Fitting a minibinder to an Acinetobacter metal/formaldehyde-sensitive transcriptional repressor

The chemical problem on this Acinetobacter repressor is covering a long, greasy helical surface while accommodating the charged and polar groups along it. Burying hydrocarbon generally pays, but burying a charge without a partner is costly.

Target sequence: MRSKSTLTRVRRIEGQINAIQSRLADSDATCTEILQQVAAVDGAVNGLMRHLIESYLKERVFANTEESDPEKLEEFLTLCKRYL

Starting 72-residue binder: MSPAEREVRFLRLVFDLFERIAAQMEPILEELEAGDDPSAREEVAILRRARRRKRRRLVRLVRAAERRRRRS

The predicted pose of the binder on its target:
């Protein structure tokens, strides 16, 4: 797993959440602006989940496995389609 | 650690990370829902439904990995 890239993504999400909390306290923030920021966080979480699953599959399943396994391949394709 | 055990542990960590982020977002959603804007309440409901769907998919992935571990 590539921990530096994962940490960067988590830090970015945390920063986005902190910024939303600050904007909620700001009298000139609009509800539409806040909702757009919330939607951006939701998208970033989706990207993080995809990144984690892809990184795991590349490093832990495929890098150390040379055998062909039809059940394992089908599961990998299902994970990619369902989560990515 | 076996490949099956590694998969279960990894997917549980992904689920835990998802749950922690959702918990951090919930106070924000509650504040938007409590406000005077009916469109904000609707958007919060949409976001909560999408979050519940993602949670169910992650639970299915974890349960499937747990079943594979028991067979191995």
């Amino acid at each position: 797993m590539r921990s530096k890239s994962t940490l960067t993504r988590v830090r970015r999400i945390e920063g986005q959440i902190n910024a939303i909390q600050s904007r909620l306290a700001d009298s000139d923030a609009t509800c539409t602006e806040i909702l757009q920021q919330v939607a951006a966080v939701d998208g970033a979480v989706n990207g993080l989940m995809r990144h984690l699953i892809e990184s795991y599959l590349k490093e832990r399943v495929f890098a150390n496995t040379e055998e062909s396994d039809p059940e394992k391949l089908e599961e990998f394709l299902t994970l990619c389609k369902r989560y990515l | 650690m076996s490949p099956a055990e590694r998969e279960v542990r990894f997917l549980r960590l992904v689920f835990d990370l998802f749950e922690r982020i959702a918990a951090q977002m919930e106070p924000i959603l509650e504040e938007l829902e409590a406000g005077d804007d009916p469109s904000a309440r609707e958007e919060v409901a949409i976001l909560r439904r999408a979050r519940r769907r993602k949670r169910r998919r992650l639970v299915r992935l974890v349960r499937a990995a747990e079943r594979r571990r028991r067979r191995s």

All structures and outcomes here are computed rather than measured, so real binding may differ. The binder lays its first helix along the site, and a loop and second helix add further contacts. Each trial mutates the template, meaning the best design so far.

Trial 1 is L32M+E43K. Bottom line: much poorer predicted binding. In the template, binder L32 rests against target I34, and binder E43 against target L35. The variant cannot be placed reliably, so its contacts are unknown. Either losing leucine's branched shape or reversing the charge could be responsible.

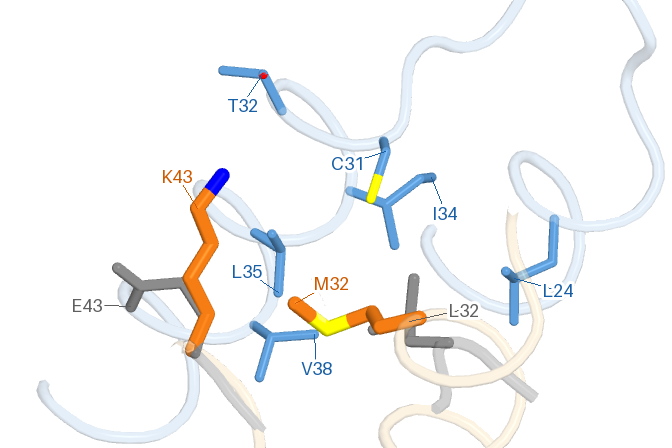
L32M+E43K laid onto the template's pose, with old side chains gray, new ones orange, and target residues including I34 and L35 blue. Only one of the repeated predictions is pictured each time, with dashes for its possible hydrogen bonds; the text follows the consensus of the predictions, so the two can differ.

Note on trial 2, R6F+E7G+L58M: predicted binding goes down. Binder R6 starts near the like-charged target R60, while binder E7 and L58 graze target Y56 and Y83, respectively. Removing a repulsion sounds useful, but no dependable pose results. Glycine may weaken the first helix, though its effect is not isolated.

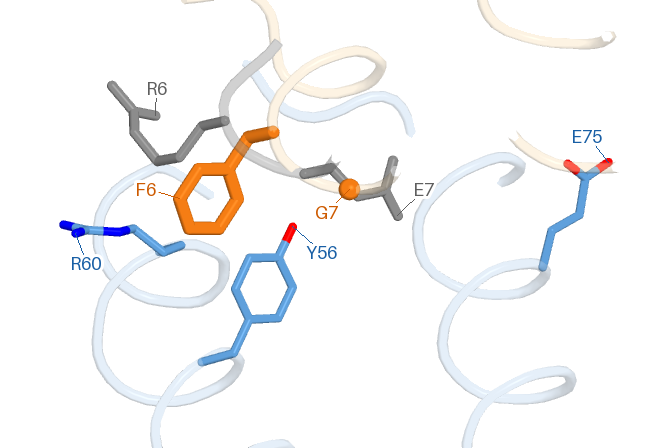
R6F+E7G near target Y56, R60 and E75.

In trial 3, L32H+A40Y appears to compromise modelled binding severely. Polar histidine replaces the leucine against target I34, and bulky tyrosine replaces an alanine that skims target C31 and L35. Poor burial and crowding are both plausible, but the variant's placement is too uncertain to tell.

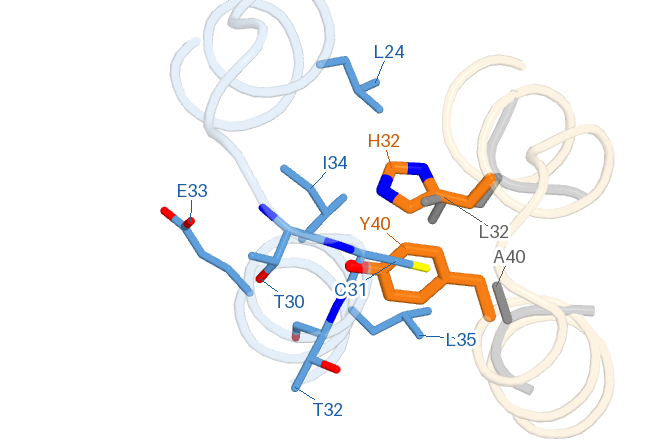
L32H+A40Y laid onto the template's pose near target C31, I34 and L35.

Basically, trial 4, L17M+I28M, pushes predicted binding far downward. Binder L17 normally meets target L48 and M49, and binder I28 meets target I20, Q21 and L24. Both positions stay hydrophobic, yet no convincing complex forms, suggesting that shape matters at one or both.

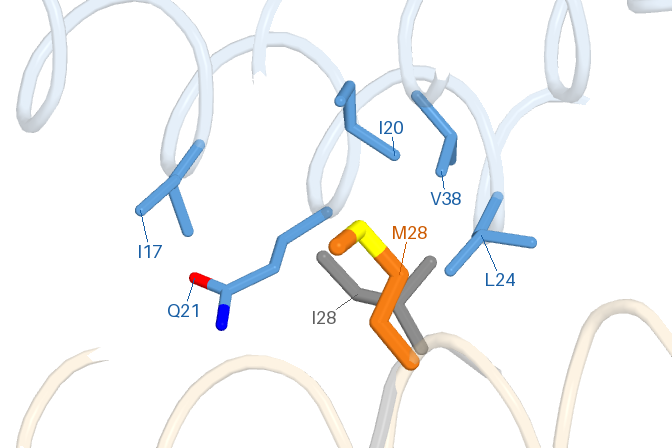
I28M laid onto the template's pose near target I20, Q21 and L24.

Trial 5 alters the binder by E7Q+L32K. Its predicted grip is greatly loosened. Binder E7 only brushes target Y56, whereas L32K brings a charge to the hydrophobic contact with target I34. That makes lysine the likelier culprit, although there is no trustworthy pose to check.

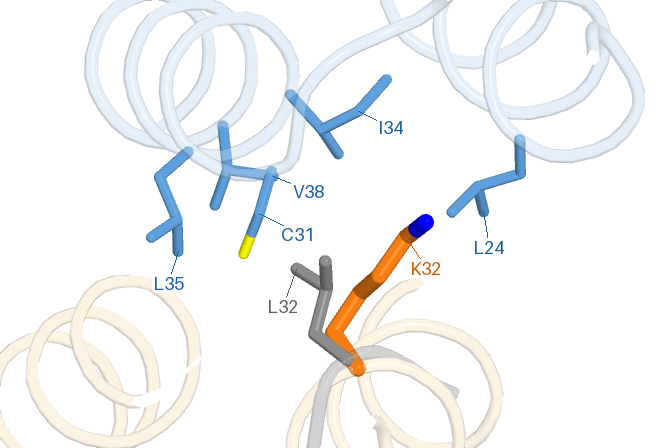
L32K laid onto the template's pose near target L24, I34 and V38.

Bottom line on trial 6, F10L: poorer predicted binding. The ring of binder F10 lies against target L52 and Y56, and with leucine the docking becomes uncertain. This single mutation suggests that hydrophobicity alone cannot replace the ring's reach and flat face.

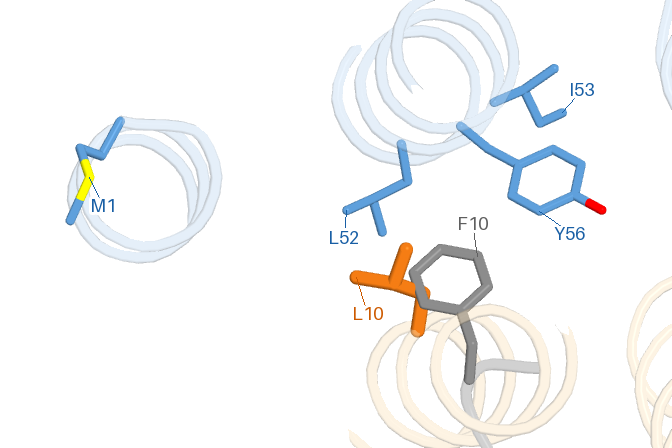
F10L beside target L52, I53 and Y56.

Note on trial 7, L32A: computed binding goes down. Alanine suits a helix but probably cannot reach target I34 as leucine does, and the binder loses its well-defined placement. This isolates a contribution from binder L32.

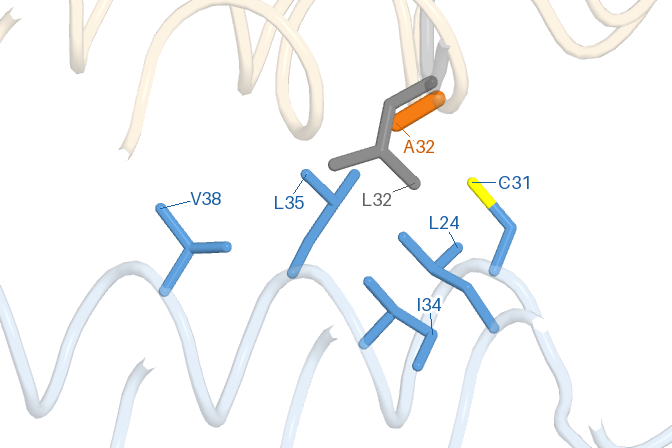
L32A beside target C31, I34 and L35.

In trial 8, E7R+K54Y+R68E appears to compromise predicted binding badly. Binder K54, on the second helix, makes a salt bridge to target D42 and a hydrogen bond to target N46. Binder E7 has little contact and R68 nothing persistent. Tyrosine cannot keep the salt bridge, a plausible cause, but every mutation here changes charge and the pose is unresolved.

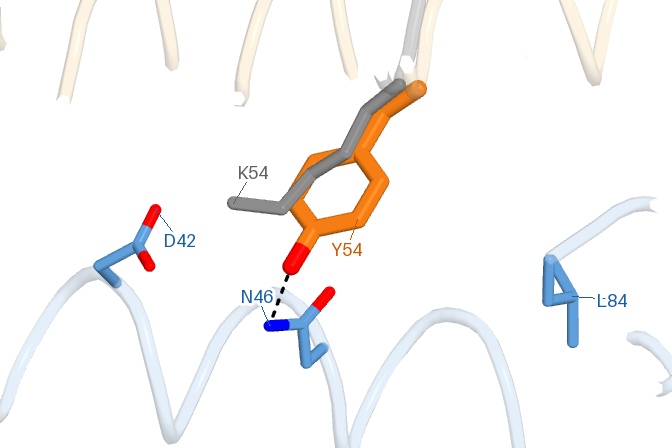
K54Y beside target D42, N46 and L84.

Basically, trial 9, F10M+D37G+E43S, pushes expected binding downward. It removes the ring against target L52 and Y56, the loop side chain against target C31, and much of the side chain against target L35. Lost packing may explain it, but no reliable structure emerges and the blame cannot be divided.

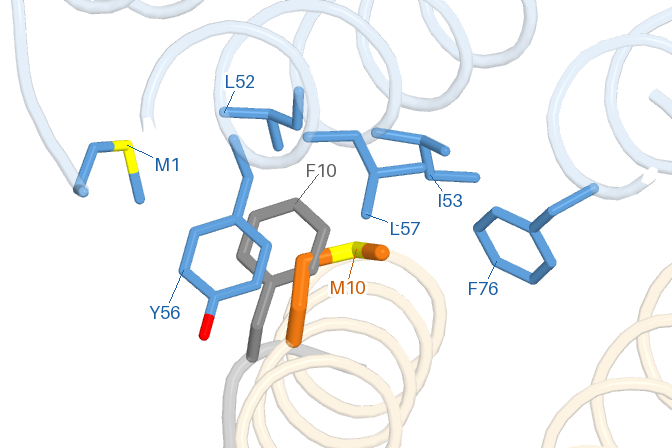
F10M beside target L52, I53 and Y56.

Trial 10 alters the binder by R6M+F10W+A40Y. Its modelled grip is loosened. The charge near target R60 disappears, and larger rings replace the side chains facing target L52 and Y56 and target C31 and L35. The pose is uncertain. Tryptophan may fit less well than phenylalanine, but A40Y could also be responsible.

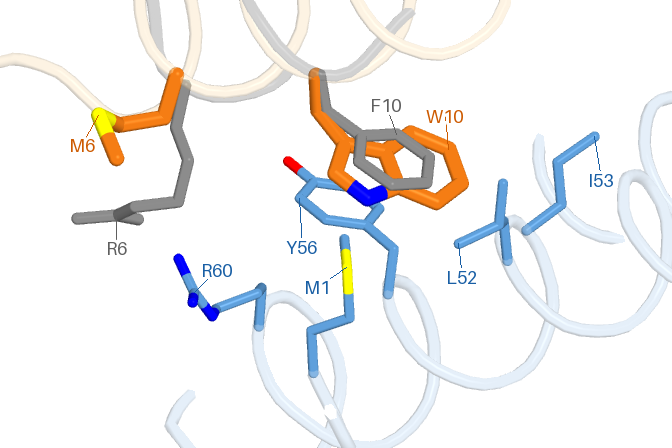
R6M+F10W laid onto the template's pose near target L52, Y56 and R60.

Bottom line on trial 11, R20Y: greatly improved predicted binding. Binder R20, on the first helix, has no lasting target contact, whereas tyrosine hydrogen-bonds to target E14. Arginine might seem the natural partner for glutamate, but the stiffer ring probably holds its hydroxyl where the carboxylate can use it. This variant becomes the template.

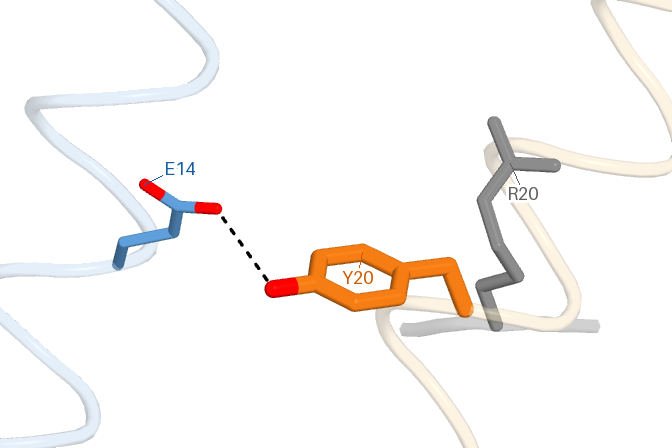
R20Y beside target E14.

Note on trial 12, L17D+F18I+E31D: predicted binding goes down sharply. In this template, binder L17 contacts target V10, L48 and M49, binder F18 lightly touches target V45 and M49, and binder E31 leans on target L24. The variant finds no reliable placement. Aspartate among hydrophobic neighbours is the leading suspect, though the other mutations may contribute.

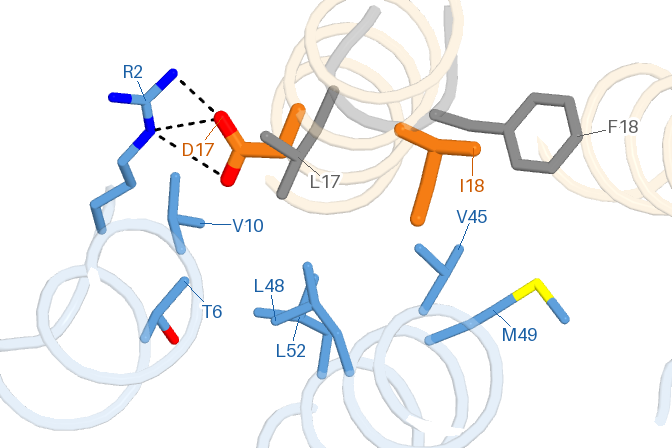
L17D+F18I near target V10, V45, L48 and M49.

In trial 13, L13S+Q24R appears to boost modelled binding. Binder position 13 makes no consistent contact before or after. Binder R24 keeps glutamine's packing against target I17 and adds a hydrogen bond to target N18, while binder Y20 now also lies against target E14. These gains may outweigh new like-charge approaches of binder E7 to target E75 and binder R60 to target R82. Neither mutation is tested alone, and both carry forward.

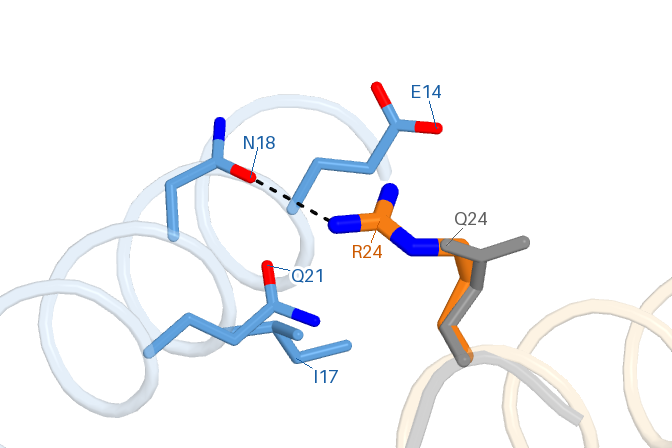
Q24R beside target E14, I17, N18 and Q21.

Basically, trial 14, L17V+R60K, pushes predicted binding steeply downward. Leucine spans target V10, L48 and M49, but the shorter valine reaches only M49. Binder L47 also loses contact with target D42. R60K removes the like-charge approach to target R82, and binder F10 picks up target I53, but these do not compensate. An underfilled site at binder position 17 is the likeliest explanation.

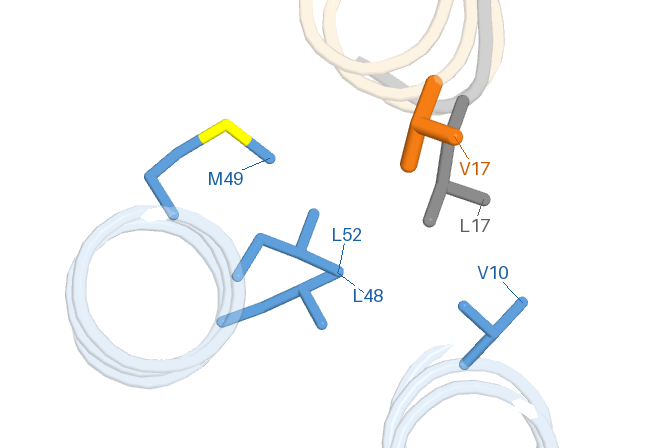
L17V beside target V10, L48, M49 and L52.

Trial 15 alters the binder by V14L+E43Q+R51H. Its predicted grip is tightened. Binder V14 touches only target L52, while leucine also reaches target M49 and I53. Binder Q43 keeps the contact with target L35, and binder position 51 stays unengaged. Elsewhere, target Y83 gains a hydrogen bond from binder E7 and packing from binder L11, and binder F10 reaches target I53. The like-charge approaches to target E75 and R82 vanish, as does the contact of binder L61 with target L79. Fuller hydrophobic packing plausibly helps, but the credit belongs to the set, which all enters the template.

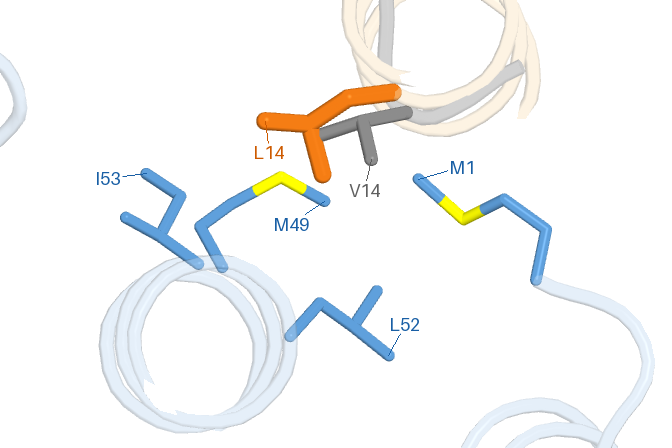
V14L beside target M49, L52 and I53.

Bottom line on trial 16, I21F: predicted binding is essentially unaffected. Binder I21 contacts target I13 and V45, and phenylalanine adds target V10, E14 and I17. However, binder E7 loses its packing against target Y56, and binder R57 loses its hydrogen bond to the backbone of target R82, although binder L61 now touches that residue. Gains and losses may cancel, and the template keeps isoleucine.

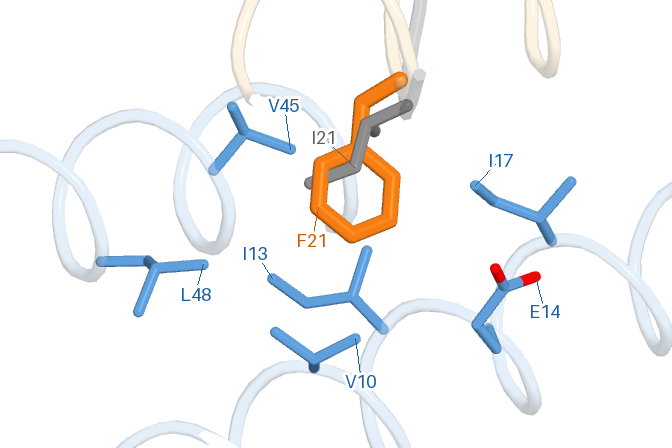
I21F beside target V10, I13, E14, I17 and V45.

The best design overall comes from trial 15. It carries L13S+V14L+R20Y+Q24R+E43Q+R51H and is predicted to bind far better than the start, with a confidently modelled interface.

Final sequence: MSPAEREVRFLRSLFDLFEYIAARMEPILEELEAGDDPSAREQVAILRRAHRRKRRRLVRLVRAAERRRRRS

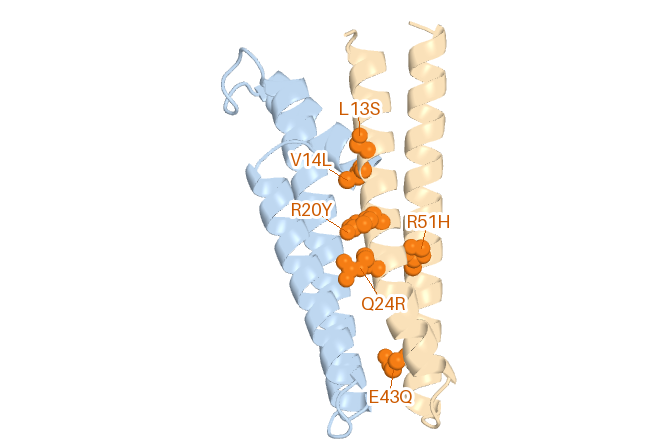
The final complex, with the target pale blue, the binder pale orange, and side chains that differ from the start as orange spheres.

For this target, the predictions favor a well-fitted hydrophobic stripe on the binder's first helix: phenylalanine at 10, leucine at 14, 17 and 32, and the retained F18, I21, M25 and I28. Alongside it, they favor polar groups that reach a partner. Binder Y20 against target E14 is the clearest case, supported by binder R24 against target N18 and binder K54 against target D42 and N46. Evidence for binder positions 14, 17, 18, 24, 28 and 54 comes only from combined mutations, and M25 is untested.

The predictions argue against replacing binder F10, shortening L17 or L32 or making them polar, and giving up the K54 salt bridge. Extra bulk at binder position 21 brings no computed benefit, so judge a larger side chain by what happens across the whole interface.